# A nanobody against a DUF6572 protein

An exposed phenylalanine, flanked by acidic and amide side chains, marks the helical face of this target, a DUF6572 domain-containing protein from Gammaproteobacteria.

Target: MSIEQIEVIDAIGIDKETNEVVLTISDHLPWDDEHMFLLQDKLNTYLEFIESEQLNDVYPEALNRSVRINITCAYELSEFAFEFVQNVKNLGVNLTYDVLKS

Starting nanobody: QVQLQESGGGLVQSGGSLRLSCAASRNKLLFRSMGWYRQAPGNQRELVASIDMFGDTDYVDSVKGRFTISRDIAENTVYLQMNSLNPEDTAVYYCKGHVYASGGYYDYWGKGTQVTVSS

In silico complex, binder last:
Amino acid sequence: MSIEQIEVIDAIGIDKETNEVVLTISDHLPWDDEHMFLLQDKLNTYLEFIESEQLNDVYPEALNRSVRINITCAYELSEFAFEFVQNVKNLGVNLTYDVLKS
Amino acid sequence: QVQLQESGGGLVQSGGSLRLSCAASRNKLLFRSMGWYRQAPGNQRELVASIDMFGDTDYVDSVKGRFTISRDIAENTVYLQMNSLNPEDTAVYYCKGHVYASGGYYDYWGKGTQVTVSS
């Protein structure tokens, strides 16, 4: 569904160019403090899903593949959101984002 | 399972300084807020300082101007710089993290670190 359903994995697929399993967050919100709280909580759901055996149970193609979280954004990231993403990457999370074309 | 580990406690003379650190280990969960609590013998555990993901801080009145909380998201670590310590600051100091995990909001606590301020 979307970032507002923080317990839900919005999409799972394979990136054919990198051979990674990609867990997508569908992020339709303009950037503000409430959105940052949602993103943080949503990421925790994704991180727990990856670290548990749930991913492999739901999506057996994930076995022996690297996993990436991608945020598909409707709005350009604010400066704070960009820095937050960089900090999360620095923790060692394989995290990317893209912004939908306007 | 989240584990919080405190360090930096010890014995210090009145007027001295200590810096407490608390790191989350074992996984990469992102905390909504982190903070420090303390408990002296015979007392309830009380909030000392907290900091949220935006860097907004809160302090108990008795430590304002003397203690500073800070956070490093990239290291998943919270710090408490304690200056101008007095004997009334003697307590076990606990790190707390408030986080969304496993379908809900939970508080995780460290084991505590002793701070003793001699007169």
């Amino acid at each position: 569904m979307s970032i507002e359903q923080i317990e839900v994995i919005d999409a799972i697929g394979i990136d054919k160019e990198t051979n990674e399993v990609v867990l997508t967050i569908s992020d339709h919100l303009p950037w503000d403090d409430e959105h940052m709280f949602l993103l943080q909580d949503k990421l925790n759901t994704y991180l727990e899903f990856i670290e548990s055996e749930q991913l492999n149970d739901v999506y057996p193609e994930a076995l022996n593949r690297s996993v990436r979280i991608n945020i598909t954004c409707a709005y350009e990231l604010s400066e704070f959101a960009f820095e937050f993403v960089q900090n999360v990457k620095n923790l060692g999370v394989n995290l990317t984002y893209d912004v939908l074309k306007s | 399972q989240v584990q919080l580990q405190e360090s930096g406690g010890g014995l210090v003379q009145s007027g001295g300084s200590l810096r407490l650190s608390c790191a989350a280990s074992r996984n990469k969960l992102l905390f909504r807020s982190m903070g420090w609590y303390r408990q002296a013998p015979g007392n309830q555990r009380e909030l000392v300082a907290s900091i949220d993901m935006f860097g907004d801080t809160d302090y108990v009145d008795s430590v304002k101007g003397r203690f500073t909380i800070s956070r490093d998201i990239a290291e998943n670590t919270v710090y408490l710089q304690m200056n101008s310590l007095n004997p009334e600051d003697t307590a076990v100091y606990y790190c707390k993290g408030h986080v969304y995990a496993s379908g809900g909001y939970y508080d995780y606590w460290g084991k505590g670190t002793q701070v003793t301020v001699s007169s």

All structures and binding effects here are computed, not measured. Numbering is sequential along each chain, not an antibody scheme. Each candidate mutates the template, the best nanobody so far, and replaces it only if predicted to bind better.

## Leu29→Met, Leu30→Val

Q: Do Leu29→Met and Leu30→Val improve, impair or maintain binding?

A: They likely impair it greatly. In CDR1, Leu29 lies against target Asn44 and Glu48, and Leu30 against target Gln40, Leu43 and Val88. Valine may be too short, but no reliable pose emerges to confirm that.

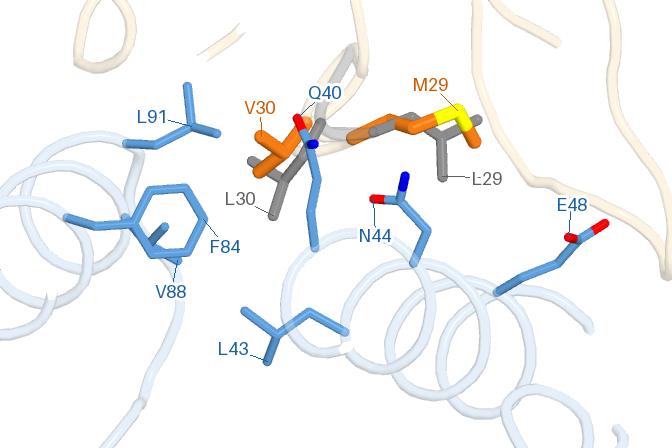
Leu30→Val and Leu29→Met (old side chains gray, new orange) near target Leu43, Asn44 and Glu48 (blue). Here and below, any dashes link polar atoms that lie close in one sampled model; only those that persist from model to model count as bonds in the text.

## Arg32→Tyr, Tyr100→Ser

Q: How do Arg32→Tyr and Tyr100→Ser change affinity?

A: They probably lower it sharply. Tyr32 keeps CDR1 against target Phe37 but cannot replace arginine's salt bridge to Asp41. In CDR3, Ser100 hydrogen-bonds to that aspartate but loses the ring's reach to target Ile6 and Glu7.

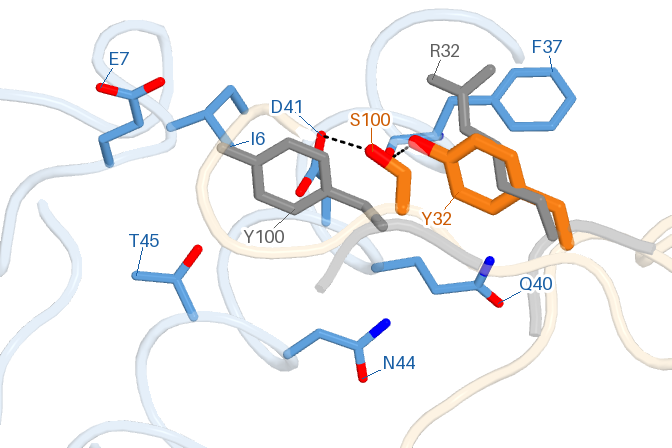
Tyr100→Ser and Arg32→Tyr near target Ile6, Phe37 and Asp41.

## Asn27→Asp, Leu30→Val

Q: What is the predicted effect of Asn27→Asp and Leu30→Val on binding?

A: Strongly negative. Asp27 brings a like charge near target Glu51, while Val30 trades target Leu43 and Val88 for Phe84. Repulsion and poorer filling could both contribute.

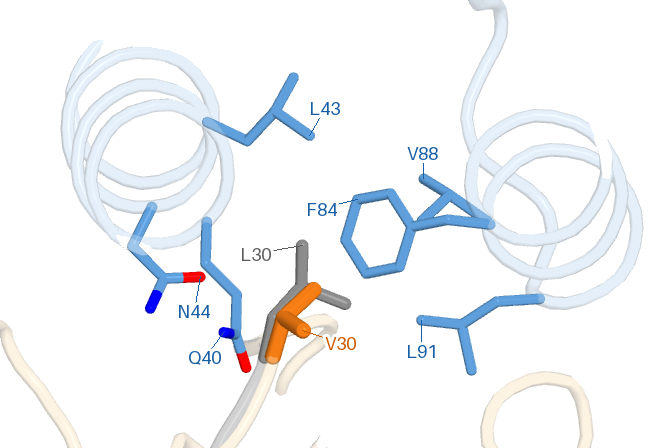
Leu30→Val near target Leu43, Phe84 and Val88.

## Phe54→Ile, Tyr105→Trp

Q: Is predicted binding lower or higher after Phe54→Ile and Tyr105→Trp?

A: Lower. In CDR2, the smaller Ile54 retains target Asp33, Phe37 and Phe80 but lets go of Met36. In CDR3, Trp105 lacks tyrosine's hydroxyl and loses its hydrogen bond to target Asp41.

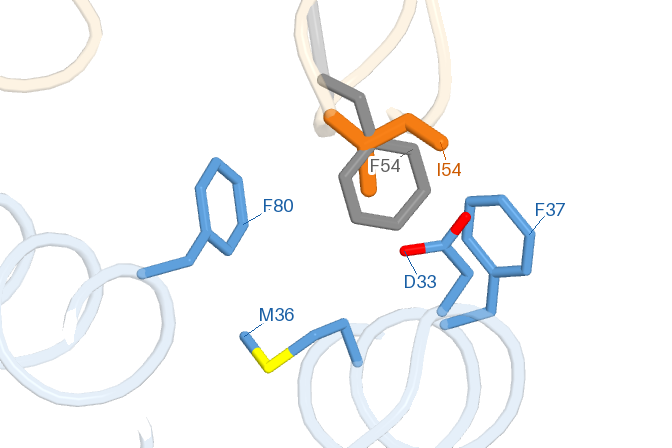
Phe54→Ile near target Met36, Phe37 and Phe80.

## Phe54→Trp, Tyr100→Asp

Q: What are Phe54→Trp and Tyr100→Asp likely to do to binding?

A: Likely diminish it severely, and the pose becomes uncertain. Tryptophan may crowd phenylalanine's place by target Phe37 and Phe80, while Asp100 would put negative charge near target Glu7 and Asp41.

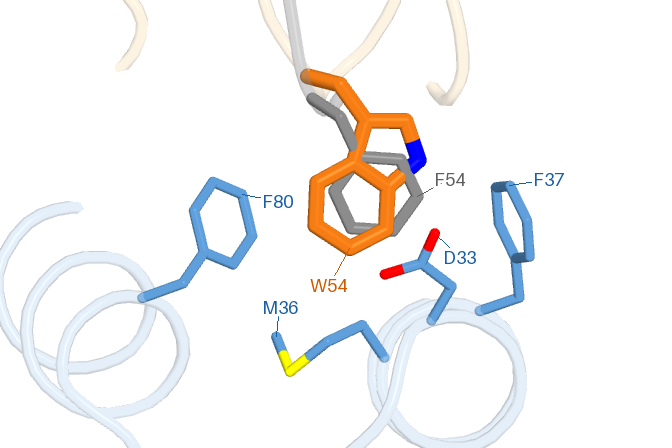
Phe54→Trp near target Met36, Phe37 and Phe80.

## Asn27→Leu, Phe54→Asp

Q: Do Asn27→Leu and Phe54→Asp improve, impair or maintain binding?

A: They likely impair it badly, leaving no dependable pose. Asn27 only grazes the target, so the likelier cause is Asp54, a charge on a largely hydrophobic patch beside target Asp33.

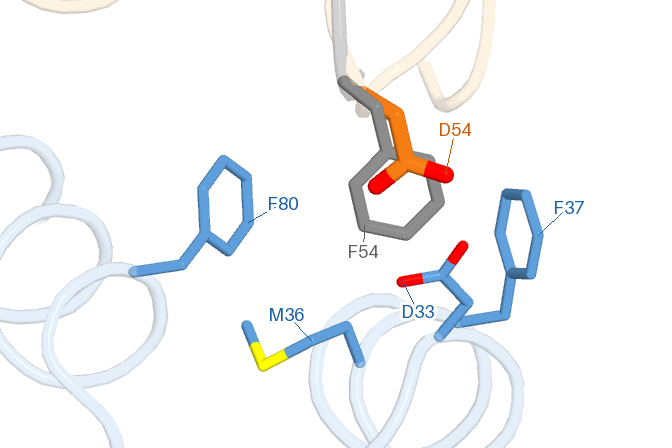
Phe54→Asp, overlaid on the template's pose, near target Asp33, Phe37 and Phe80.

## Arg32→Tyr, Val99→Gly, Tyr105→Leu

Q: How do Arg32→Tyr, Val99→Gly and Tyr105→Leu change affinity?

A: They probably lower it greatly. Tyr32 offers target Asp41 a hydrogen bond in place of a salt bridge, and Leu105 leaves that aspartate altogether. Gly99 gives up a faint touch on target Asn44 and may loosen CDR3.

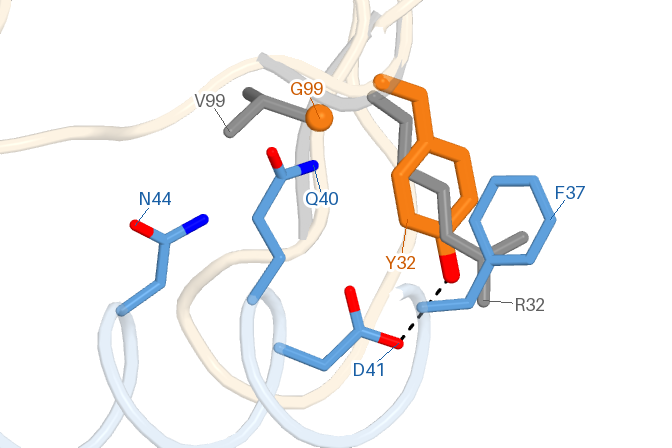
Arg32→Tyr and Val99→Gly near target Phe37, Asp41 and Asn44.

## His98→Leu, Val99→Leu, Ala101→Leu

Q: What is the predicted effect of His98→Leu, Val99→Leu and Ala101→Leu on binding?

A: Negative. Leu101 gains packing on target Glu48, while the nanobody's Leu29 slips off Asn44 and Glu48. Position 99 still just brushes the target and 98 has no lasting contact, so the cause may be indirect.

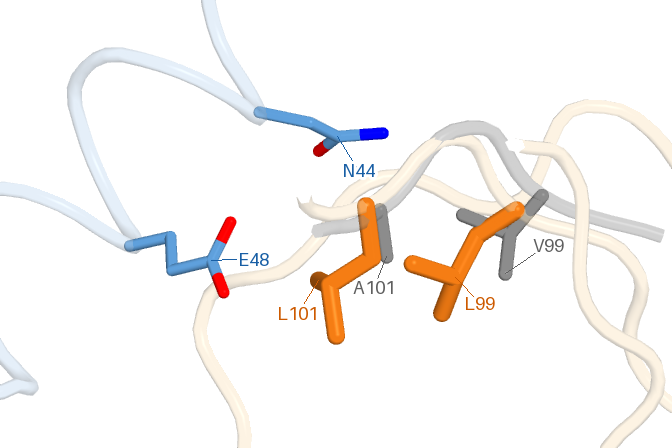
Ala101→Leu and Val99→Leu near target Asn44 and Glu48.

## Leu29→Asp, Arg32→Met, Tyr100→Asn

Q: Is predicted binding lower or higher after Leu29→Asp, Arg32→Met and Tyr100→Asn?

A: Much lower, with no trustworthy pose. Met32 cannot form the salt bridge to target Asp41, Asn100 lacks the ring that covers target Ile6, and Asp29 would face target Glu48. Any could be responsible.

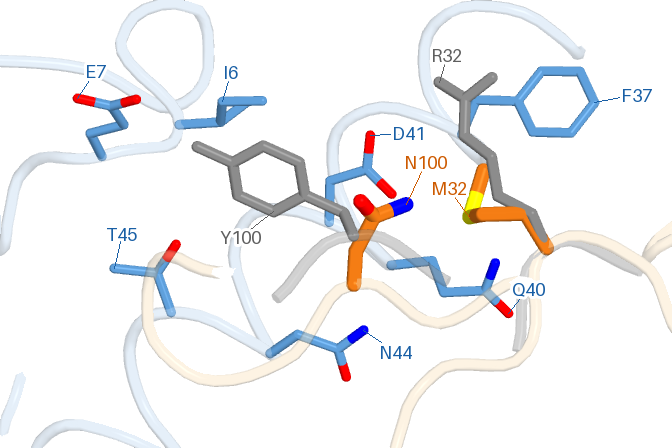
Tyr100→Asn and Arg32→Met, overlaid on the template's pose, near target Ile6, Phe37 and Asp41.

## Val99→Leu, Gly103→Tyr

Q: What are Val99→Leu and Gly103→Tyr likely to do to binding?

A: Likely enhance it, and both enter the template. Tyr103 lays a ring against target Glu7, which glycine hardly reaches, although the nanobody's Tyr100 loses its hydrogen bond there. Leu99 still only grazes target Asn44. The added surface may help, but neither mutation is tested alone.

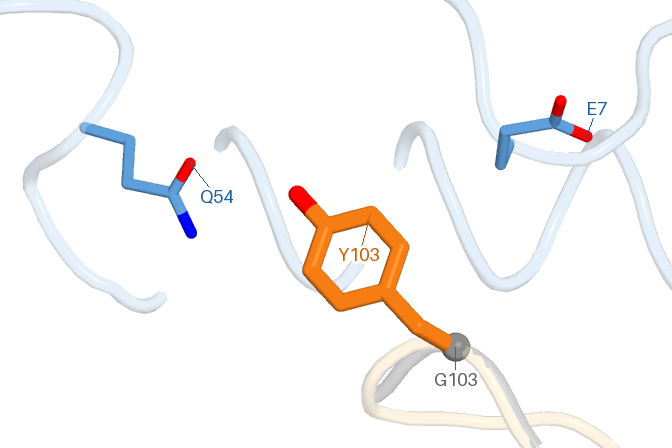
Gly103→Tyr near target Glu7 and Gln54.

## Leu29→Arg, Leu30→Asn, Tyr105→Phe

Q: Do Leu29→Arg, Leu30→Asn and Tyr105→Phe improve, impair or maintain binding?

A: They likely impair it greatly, and the model finds no convincing pose. Arg29 adds charge by target Asn44, and Phe105 drops the hydroxyl that bonds target Asp41. Polar Asn30 seems ill suited to target Leu43 and Val88.

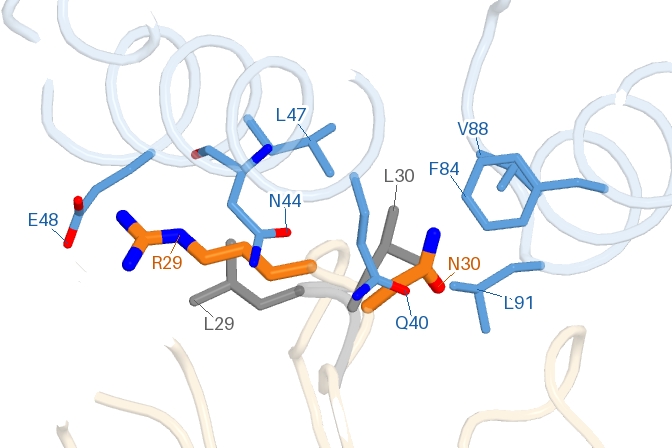
Leu29→Arg and Leu30→Asn, overlaid on the template's pose, near target Asn44, Glu48 and Val88.

## Lys28→Ile, Met53→Ile, Ala101→Leu

Q: How do Lys28→Ile, Met53→Ile and Ala101→Leu change affinity?

A: They probably raise it, and all three join the template. Ile28 abandons lysine's contacts with target Leu91, Gly92 and Val93, and CDR1 appears to resettle: Arg26 forms a salt bridge with target Glu51 and Asn27 meets Leu91. Ile53 loses target Met36, while Leu101 packs against Glu48. The gain belongs to the combination.

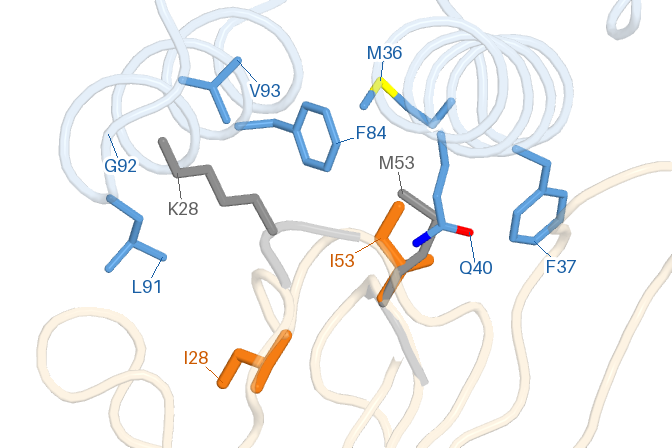
Met53→Ile and Lys28→Ile near target Met36, Phe37 and Leu91.

## Leu30→Met, Leu101→Arg

Q: What is the predicted effect of Leu30→Met and Leu101→Arg on binding?

A: Neutral, so the template stays. Flexible Met30 reaches beyond target Leu43 to Leu47, Phe84 and Val88, and Arg101 turns packing on target Glu48 into a salt bridge. The nanobody's Tyr100 loses its backbone hydrogen bond to target Asn44, perhaps offsetting these additions.

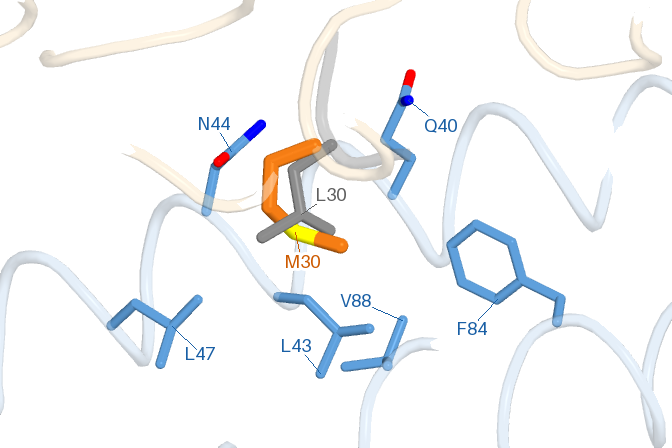
Leu30→Met near target Leu43, Leu47, Phe84 and Val88.

## Asn27→Tyr, Ile53→Phe

Q: Is predicted binding lower or higher after Asn27→Tyr and Ile53→Phe?

A: Neither; it is essentially the same, and neither is kept. The larger Tyr27 adds target Val93, and Phe53 adds Met36 and Phe80. Losses elsewhere, including Arg26's hydrogen bond to target Asn44, may cancel the extra packing.

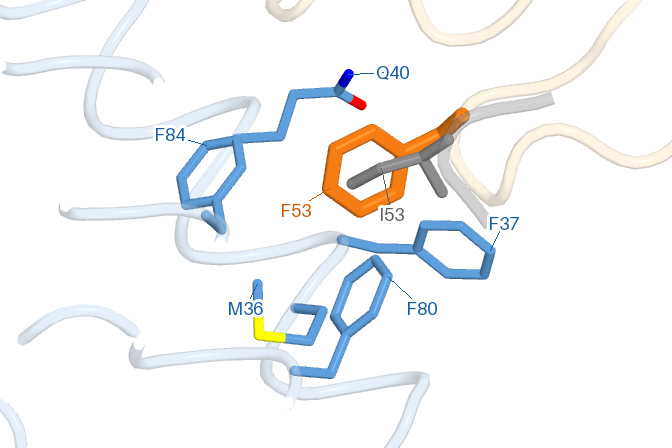
Ile53→Phe near target Met36, Phe37, Phe80 and Phe84.

## Ile53→Met, Tyr106→Arg

Q: What are Ile53→Met and Tyr106→Arg likely to do to binding?

A: Likely enhance it, and both are carried forward. Restored Met53 regains target Met36 while keeping Phe37, Gln40 and Phe84. CDR3 position 106 makes no stable contact either way, though arginine's charge might suit this acidic target from a distance.

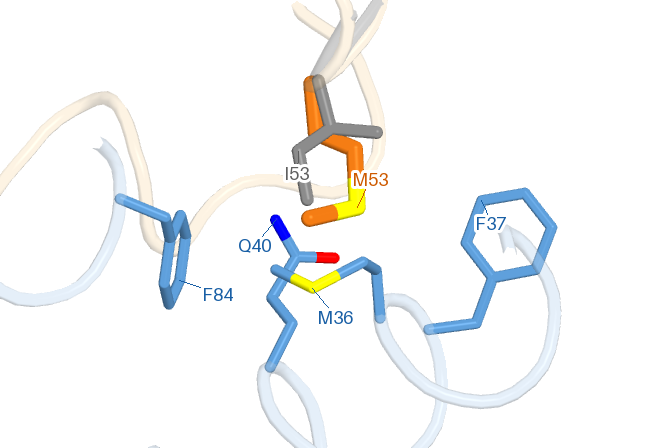
Ile53→Met near target Met36, Phe37, Gln40 and Phe84.

## Met53→Leu, Tyr103→Asn

Q: Do Met53→Leu and Tyr103→Asn improve, impair or maintain binding?

A: They likely maintain it, so the template stands. Leu53, still hydrophobic, exchanges target Gln40 for Phe80. Asn103 scarcely reaches target Glu7, suggesting that the ring is dispensable here.

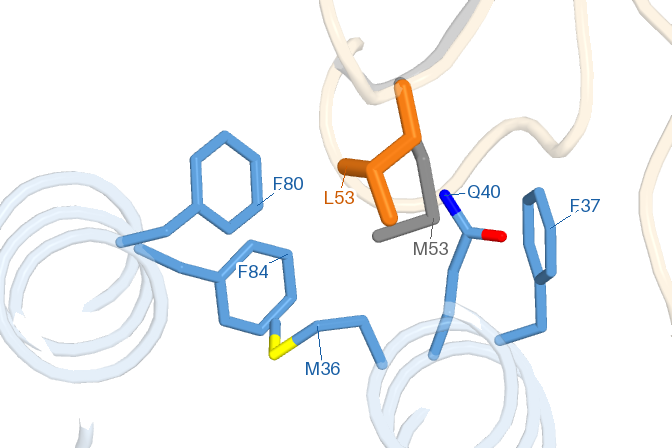
Met53→Leu near target Met36, Gln40 and Phe80.

## Leu30→Val, Tyr100→Trp

Q: How do Leu30→Val and Tyr100→Trp change affinity?

A: They probably lower it steeply, and no credible pose remains. Valine may fall short of target Leu43, and tryptophan may be too bulky by Ile6 and Asp41. Both positions also bond target Asn44 through their backbones, so a misfit could spread.

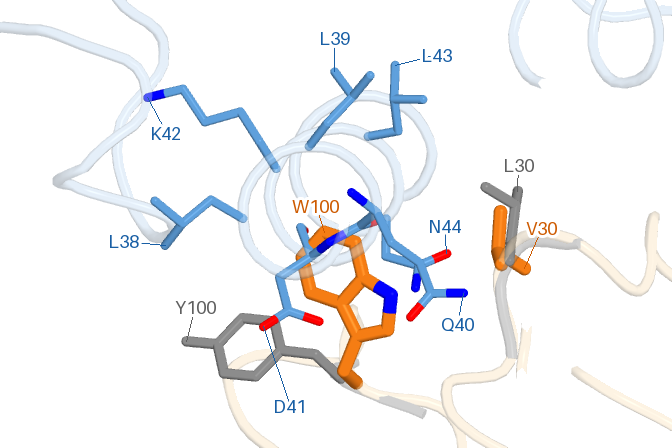
Leu30→Val and Tyr100→Trp, overlaid on the template's pose, near target Asp41, Leu43 and Asn44.

## Leu29→Met, Tyr105→Leu

Q: What is the predicted effect of Leu29→Met and Tyr105→Leu on binding?

A: Neutral, and neither is adopted. Position 29 now rests on target Phe84, Asn87 and Val88, and methionine preserves those contacts. Leu105 loses target Asp41, so tyrosine's hydrogen bond there appears optional in this template.

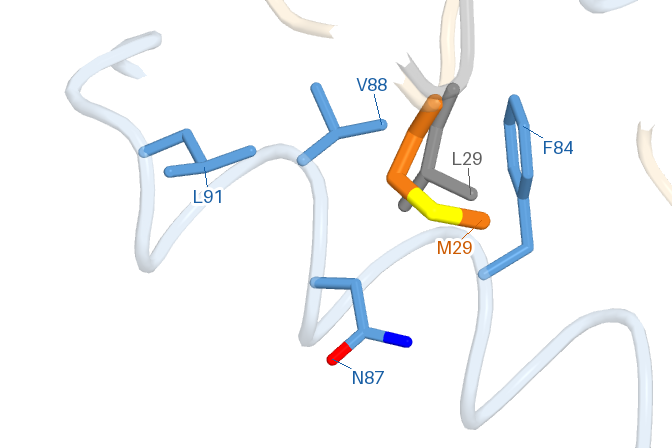
Leu29→Met near target Phe84, Asn87 and Val88.

## The resulting design

The best design carries Lys28→Ile, Val99→Leu, Ala101→Leu, Gly103→Tyr and Tyr106→Arg. It is predicted to bind far better than the start, with a confidently modelled interface.

Final nanobody: QVQLQESGGGLVQSGGSLRLSCAASRNILLFRSMGWYRQAPGNQRELVASIDMFGDTDYVDSVKGRFTISRDIAENTVYLQMNSLNPEDTAVYYCKGHLYLSYGYRDYWGKGTQVTVSS

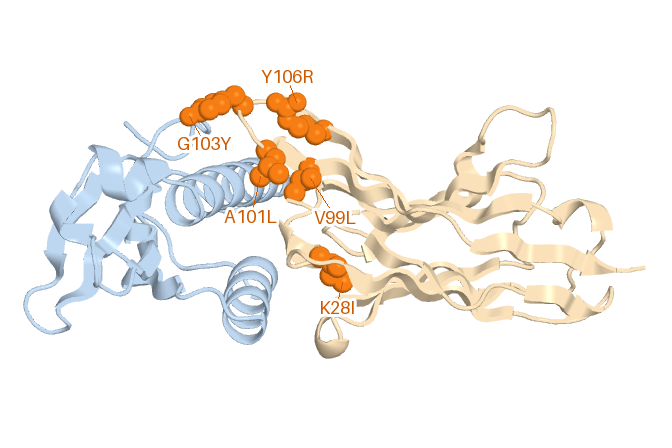
The final complex, target pale blue and nanobody pale orange, with side chains that differ from the start as orange spheres.

## What this target wants

The predictions favor hydrophobic side chains on the patch around target Met36, Phe37, Phe80 and Phe84: phenylalanine at nanobody position 54 and methionine at 53, where leucine also seems tolerated. Positions 29 and 30 suit leucine or methionine, facing target Val88 and Leu43.

For the acidic residues, they favor the nanobody's Arg32 and Tyr100 at target Asp41, Arg26 at Glu51, and Ser102 hydrogen-bonding to Glu48, though 26 and 102 are never varied. CDR1 and CDR3 backbone bonds to target Gln40 and Asn44 complete the interface. Nanobody positions 101, 103 and 105 appear more forgiving.

Since mutations always come in groups, the cautions are inferences. Avoid aspartate near the target's acids, valine or asparagine at 30, and replacements for Arg32, Phe54 or Tyr100. Extra contacts alone do not ensure better predicted binding.